Editing a minibinder against a GNAT family N-acetyltransferase

The target is a GNAT family N-acetyltransferase, a type of enzyme that transfers acetyl groups. Its binding site spans helices, strands and loops, mixing charged side chains with exposed prolines. The binder has 85 residues.

Target sequence: MILIEQITPHNVSAFKEVRLCALREAPYAFGSTYAREVQFDDAEWAKRLERWNGKRGVGFLAMDDSMGCGIAGSLLDESDATRAQLVSMWTAPTHRGRGVGRLLVNAVLDWGKDRNVRTLLLMVTSNNESAIRFYERLGFARTGRTEPYPNDPAQFEHEMSRQVG

Starting binder: MTEFDKELYRDINEYAFEEYPMSIEDRYKIKKLLYKNYKGKATKKEYEEEKKLIEKLLKKAEDNEELKKILKEQIKILEEKIKKA

Co-folded model of the target and the binder:
Amino acid sequence: MILIEQITPHNVSAFKEVRLCALREAPYAFGSTYAREVQFDDAEWAKRLERWNGKRGVGFLAMDDSMGCGIAGSLLDESDATRAQLVSMWTAPTHRGRGVGRLLVNAVLDWGKDRNVRTLLLMVTSNNESAIRFYERLGFARTGRTEPYPNDPAQFEHEMSRQVG
Amino acid sequence: MTEFDKELYRDINEYAFEEYPMSIEDRYKIKKLLYKNYKGKATKKEYEEEKKLIEKLLKKAEDNEELKKILKEQIKILEEKIKKA
Repeated sequence: MILIEQITPHNVSAFKEVRLCALREAPYAFGSTYAREVQFDDAEWAKRLERWNGKRGVGFLAMDDSMGCGIAGSLLDESDATRAQLVSMWTAPTHRGRGVGRLLVNAVLDWGKDRNVRTLLLMVTSNNESAIRFYERLGFARTGRTEPYPNDPAQFEHEMSRQVG
Repeated sequence: MTEFDKELYRDINEYAFEEYPMSIEDRYKIKKLLYKNYKGKATKKEYEEEKKLIEKLLKKAEDNEELKKILKEQIKILEEKIKKA
């Protein structure tokens, strides 16, 4: 049974394990790297949770018993708290196609509703058709905005959004 | 562009924004400015605008020594490009 847990100081070890697995497995899906973060000490991992303390940001783990199998986070827009970004989305290869991503997105949407977020946004690479279809099934649509893709600036990312509530 | 420039571009474009979000509008603007800089197509005014946004991000990142180093290096590069533009 897959359960969603909010990331807090009490489960920081599970957060660290899942985050490092994600960075190793899907390095181009993240801004940071495994090589950088494997060197962080416990204090650095704990400090990172301040941005995800539930006020302006939040993180969720998907847990299969004691095994972390997914992660997603969200951050309120700095100048318009009715908007939030979905970030750090990852599902372990062993758990793909089992609804873990939907559970994580739903947790973010529930958090956003409680914070009066009206719009949840994300960025997805233009050539990742499976992720685009996944987000479309969850009610997201392209907004028409694009950003250069950091790993290959000749590519781009689509902004997608959906309403919260 | 050099390999160092590519790594710096990635670190700012992804790592900094993942850790220290700006407004969505500021993020959109700075990512386009970073891209123009990376391609060598930025004007002096655009270098100056990028510098302002990088400095704003540096203030948010004061508790992260590695990110401060990254952002300060970008500012140093921008100051040189502004002088030469």

All structures and binding changes here are computed, and none is confirmed by measurement. Each step edits the working design, the best so far, and edits carry forward only where stated.

Step 1. Relative to the starting design, is E18→D + R27→Y + Y28→M + K31→R a tighter or a looser binder? Prediction: looser, with no reliable pose. Binder loop residue E18 had paired with target R19, while R27, Y28 and K31 on helix 2 surrounded target E147. Removing a positive charge beside that acid may contribute.

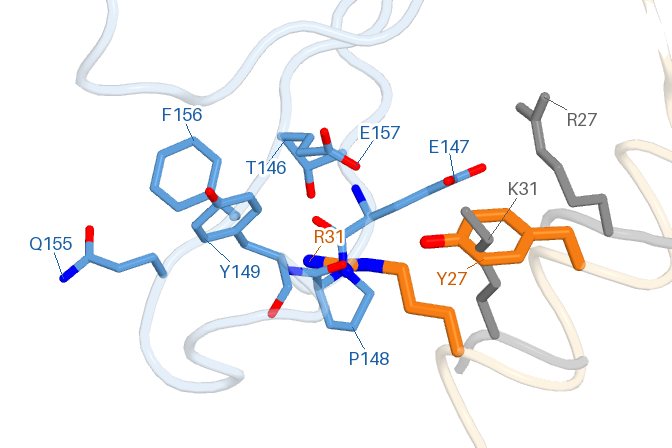
R27→Y and K31→R overlaid on the earlier pose near target E147 and E157, with old side chains gray, new ones orange and target residues blue. Dashes in these pictures mark polar contacts in a single prediction; the text counts only contacts that most of the models share.

Step 2. What happens to affinity with R10→E + D11→E + Y15→V + I24→K? Prediction: it falls sharply, and the placement is uncertain. On binder helix 1, R10 had hydrogen-bonded to target N151, and D11 and Y15 had engaged target R36. Lysine at 24 could also be repelled by target R83.

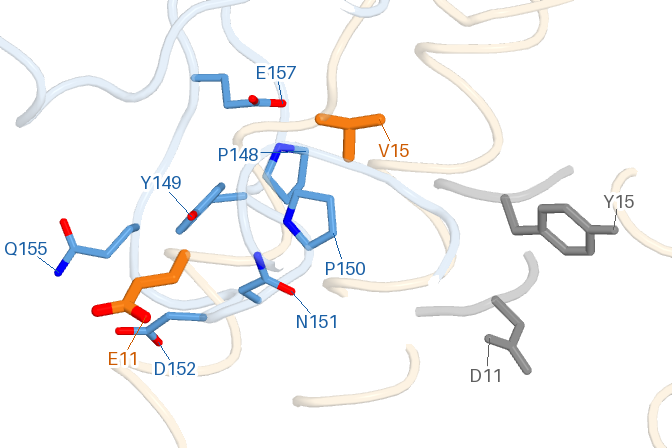
Y15→V and D11→E overlaid on the earlier pose near target P150 and N151.

Step 3. What is the expected outcome of E14→D + S23→R + I24→L + E25→D? Prediction: probably diminished binding, without a dependable pose. Binder E14 had rested on target G31 and P150, and E25 had bridged target R83 and R145. The shorter aspartates may not reach, though no edit is isolated.

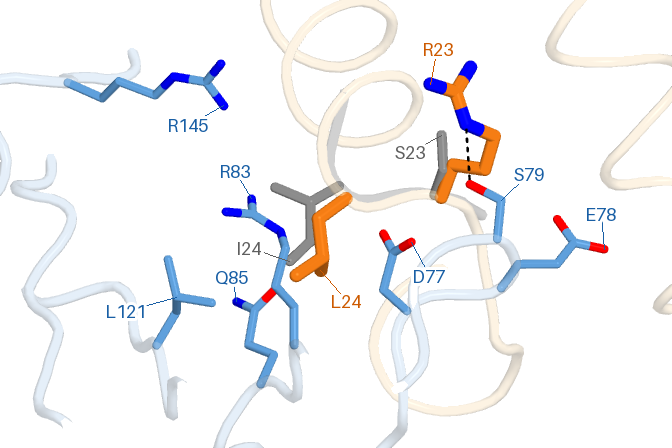
I24→L and S23→R near target D77, E78 and R83.

Step 4. Does I24→A bind more tightly or more loosely? Prediction: more loosely, with no convincing placement. Near the start of binder helix 2, I24 had packed against target D77 and R83. Alanine can still make the backbone hydrogen bond to D77, so lost side-chain bulk is the likelier cause.

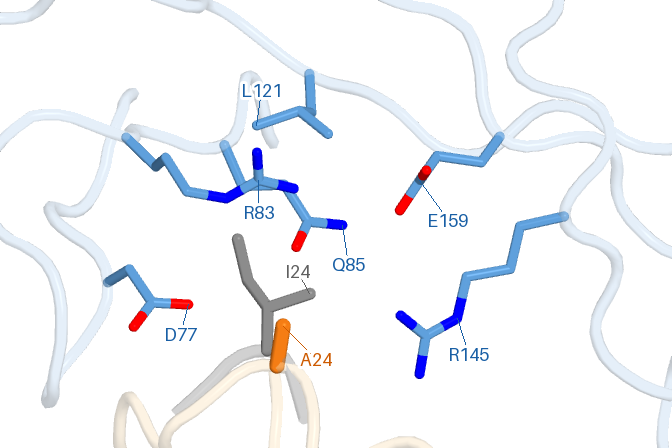
I24→A near target D77 and R83.

Step 5. What happens to affinity with S23→T? Prediction: it falls, and the pose is unresolved. This binder loop residue had bonded to target E78 through its backbone, which does not explain the loss. Threonine's branching might strain the loop.

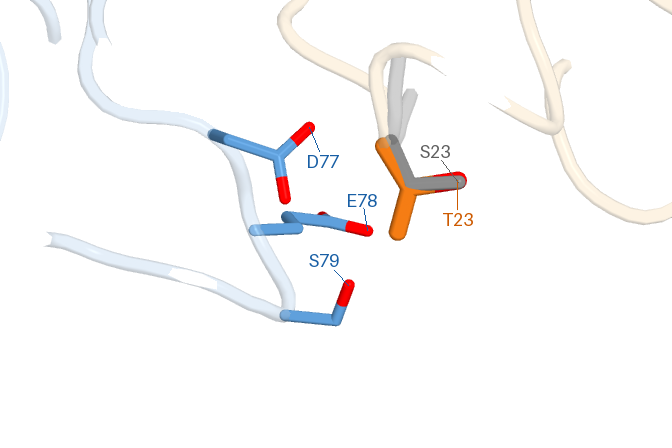
S23→T near target D77, E78 and S79.

Step 6. What is the expected outcome of E14→Y + E18→D + M22→A + E62→D? Prediction: probably improved binding. Binder Y14 lies against target G31, S32 and R36 and hydrogen-bonds to E37 and R48, plausibly because tyrosine offers both a broad ring and a hydroxyl. In the binder's loop, A22 gains a backbone bond to target E78, and S23 bonds to target S79. Binder D18 loses the salt bridge to target R19, and D62 makes no lasting contact. Credit cannot be divided, and all four edits enter the working design.

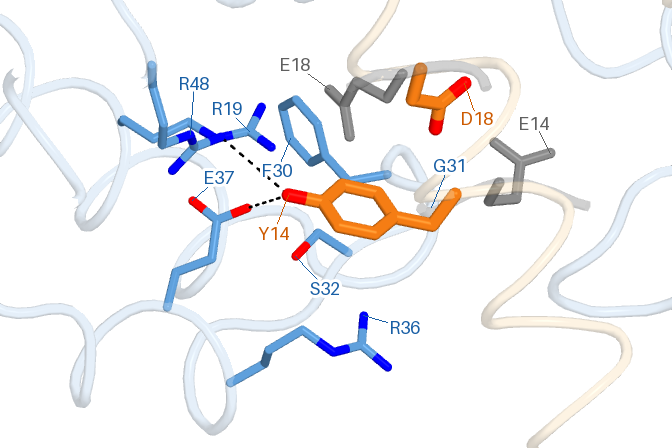
E14→Y and E18→D near target R19, R36, E37 and R48.

Step 7. Is Y14→D + E19→F + I24→Q + R27→E tighter or looser? Prediction: much looser, with no trustworthy pose. Binder E19 had paired with target R19, R48 and R51, which phenylalanine cannot do. Glutamate at 27 would probably repel its former partner, target E147.

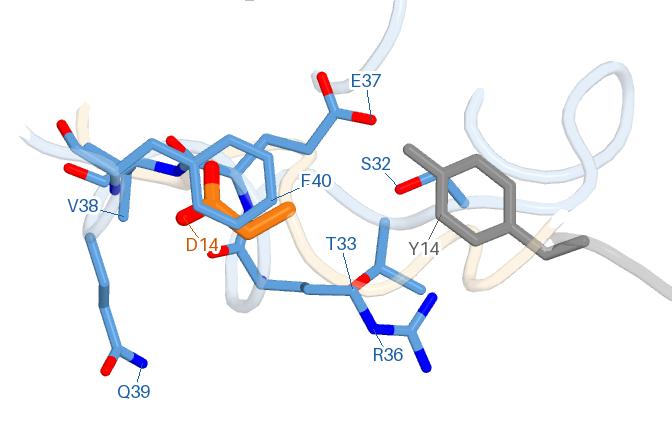
Y14→D overlaid on the earlier pose near target S32, R36 and E37.

Step 8. What happens to affinity with I70→V? Prediction: it rises sharply. Neither side chain, on binder helix 4, steadily touches the target. Elsewhere, binder D18 pairs with target R19 while nearing the like-charged E37, binder E19 packs against target V87, and Y14 loses its bond to target R48. The smaller residue may act indirectly, through the binder's own packing. V70 joins the working design.

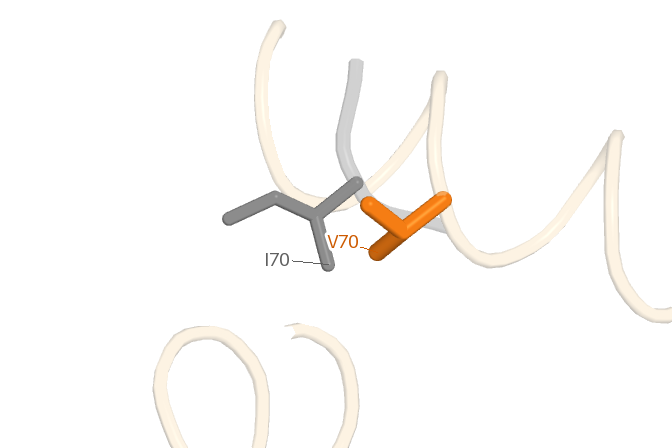
I70→V, with no target residue close enough to draw.

Step 9. What is the expected outcome of E46→L? Prediction: probably diminished binding. This position on binder helix 3 stays clear of the target. Binder P21 loses contact with target R51 and R27 gains contact with target M123, but these shifts offer no clear explanation.

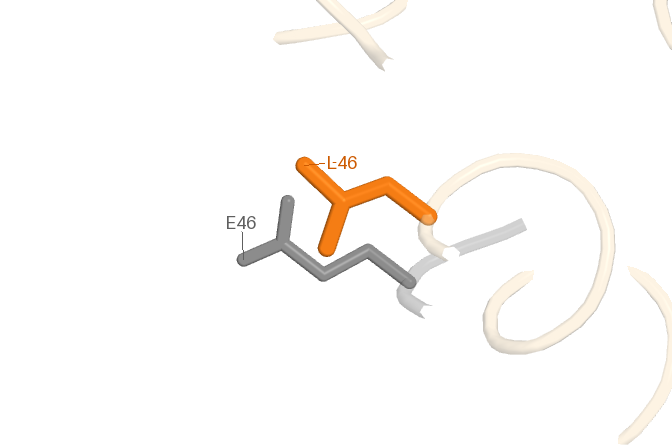
E46→L, with no target residue close enough to draw.

Step 10. Is R10→Y + Y20→L + E25→R + Y28→H tighter or looser? Prediction: much looser. Binder L20 gives up tyrosine's packing on target R51, and R25 forfeits the salt bridges to target R83 and R145. Binder H28 gains hydrogen bonds to target E147 and E159, apparently too little to compensate.

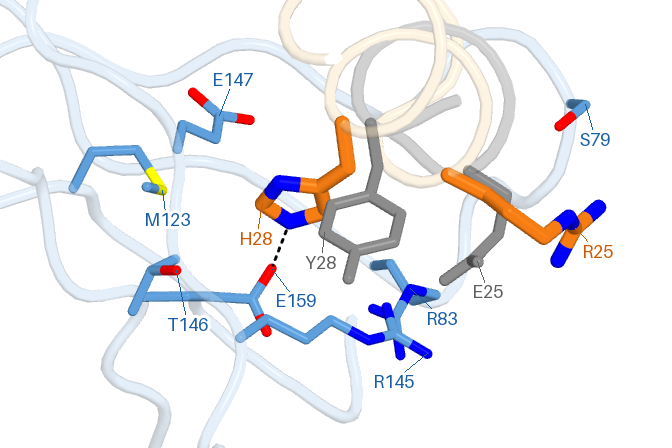
Y28→H and E25→R near target R83, R145, E147 and E159.

Step 11. What happens to affinity with Y15→D + E19→W + S23→V + K31→R? Prediction: it drops steeply, leaving the placement in doubt. Binder E19 had paired with target R19 and R48 and bonded to S88, while binder S23 had bonded to target S79. Tryptophan lacks the charge and valine the hydroxyl, and either loss may matter.

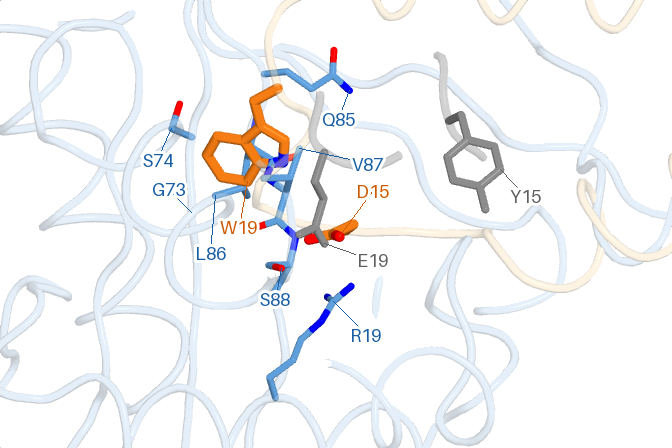
E19→W and Y15→D overlaid on the earlier pose near target R19, V87 and S88.

Step 12. What is the expected outcome of Y14→D + P21→N + R27→Y + K60→Y? Prediction: probably greatly diminished binding, with no reliable pose. Binder Y14 and P21 had packed on target R36 and R51, respectively. Neutral tyrosines also cannot replace the salt bridges from binder R27 and K60 to target E147 and E78.

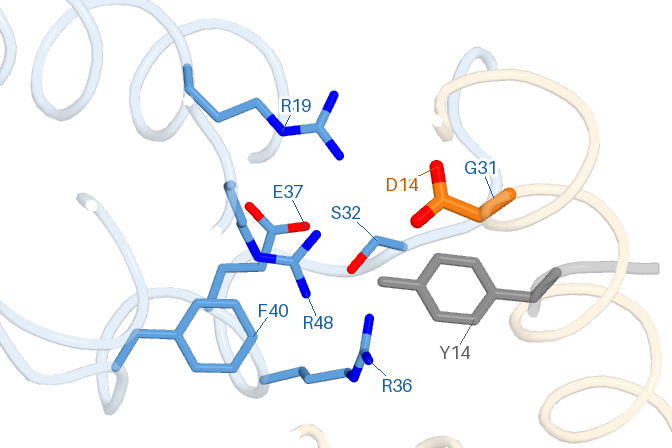
Y14→D near target S32, R36 and R48.

Step 13. Is D11→L tighter or looser? Prediction: looser. Binder D11 only grazes target R36, and leucine only grazes target G31. Along the same helix, N13 loses contact with target P150 and Y14 with target R36, suggesting that helix 1 sits less well.

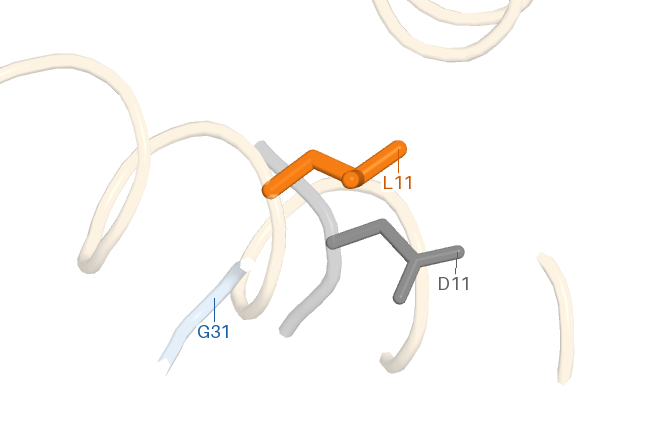
D11→L near target G31, with the old binder overlaid on the new pose.

Step 14. What happens to affinity with I24→V + R27→E + Y28→H + K60→R? Prediction: it falls sharply. Binder V24 keeps the backbone bond to target D77 but loses the packing. Binder E27 loses both the salt bridge to target E147 and the bond to Q85, a plausible main cost. Binder H28 bonds to target E147, and R60 preserves the pairing with target E78.

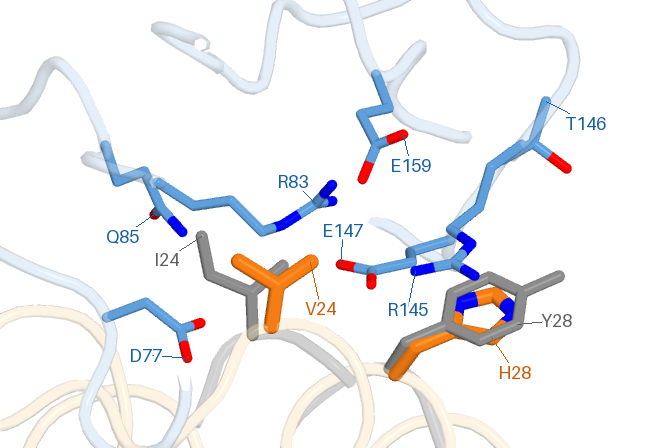
I24→V and Y28→H near target D77, R145 and E147.

Step 15. What is the expected outcome of N13→A + S23→H + Y28→R + K31→R? Prediction: probably diminished binding. Binder R28 and R31 add salt bridges to target E159 and E157, but R28 also sits near the positive target residues R83 and R145. Binder H23 loses the bond to target S79, and Y14 leaves target S32 and R36. These costs may outweigh the new pairs.

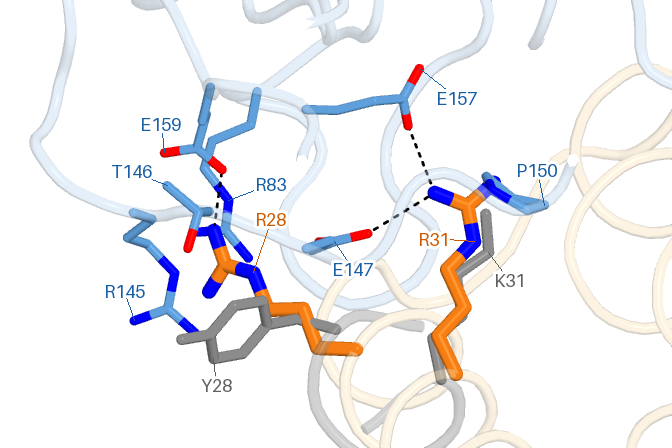
Y28→R and K31→R near target R83, R145, E157 and E159.

Step 16. Is P21→G tighter or looser? Prediction: looser. Glycine trades proline's packing on target R51 for a backbone bond to target E78, and binder D18 loses its salt bridge to target R19. Proline's rigid ring may help hold this loop in shape.

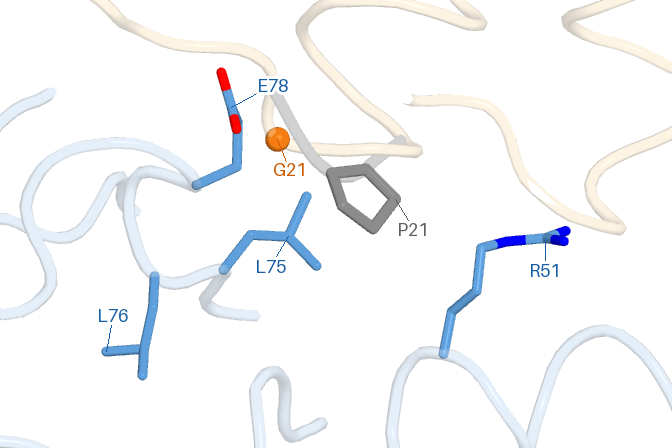
P21→G near target R51, L75 and E78.

Step 17. What happens to affinity with Y14→W + P21→K + S23→K + Y28→L? Prediction: it drops steeply, and no clear pose emerges. Binder Y14 and Y28 had rested on target R36 and R145, respectively. Lysine at 21 might be repelled by target R51, though any of the four edits could contribute.

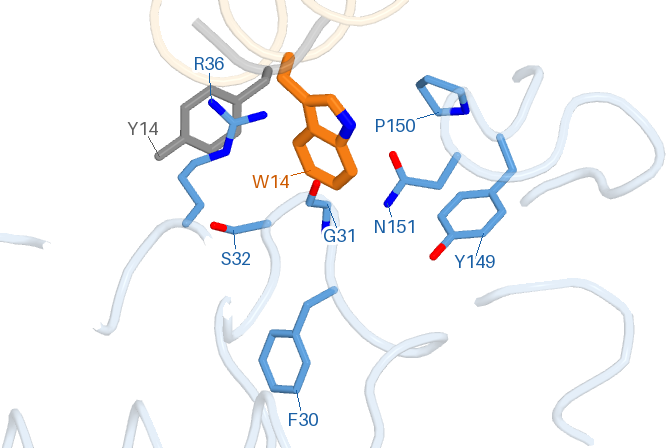
Y14→W overlaid on the earlier pose near target G31, S32 and R36.

Step 18. What is the expected outcome of N13→W + Y14→D + E19→I + S23→Q? Prediction: probably greatly diminished binding, with an uncertain placement. Binder N13 had touched target P150, where tryptophan may be too bulky. The variant also removes the Y14 ring and the charge that paired E19 with target R19 and R48.

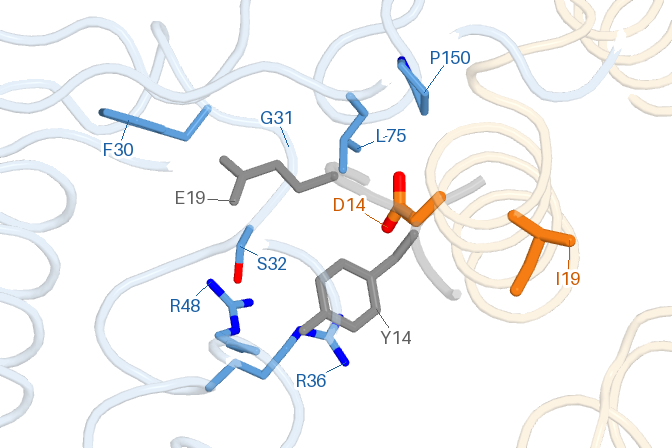
E19→I and Y14→D overlaid on the earlier pose near target R36, R48 and P150.

The best design overall comes from step 8 and carries E14→Y + E18→D + M22→A + E62→D + I70→V. It is predicted to bind far better than the starting design, with a confidently modelled interface.

Final binder: MTEFDKELYRDINYYAFDEYPASIEDRYKIKKLLYKNYKGKATKKEYEEEKKLIEKLLKKADDNEELKKVLKEQIKILEEKIKKA

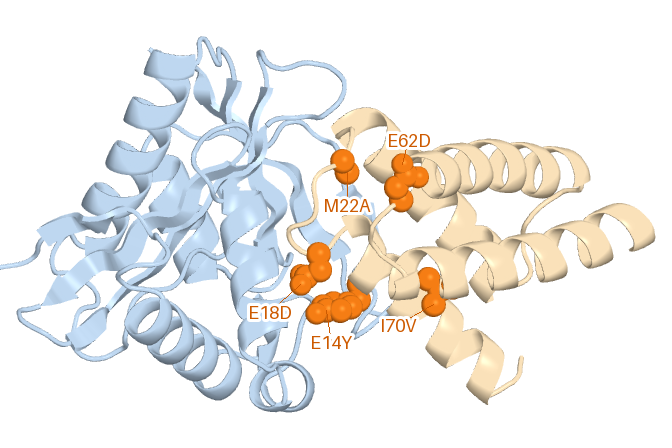
The final complex, with the target pale blue, the binder pale orange and side chains that differ from the start as orange spheres.

The predictions favor a binder that matches this target's charged patches. That means acids at binder 18 and 19 for target R19 and R48, an acid at 25 for target R83 and R145, and positive residues at 27 and 31 for target E147 and at 60 for target E78. Tyrosines at binder 14, 20 and 28 rest on target arginines, while those at 9, 35 and 38 cover target prolines. Much of this support comes from contacts and grouped edits, so individual contributions remain uncertain.

Single edits favor proline at binder 21, serine at 23, isoleucine at 24 and, away from the interface, valine at 70. The predictions argue against leucine at 11 or 46 and, less directly, against hydrophobic residues at 19, aspartate at 14 and charge reversals at 25 or 27.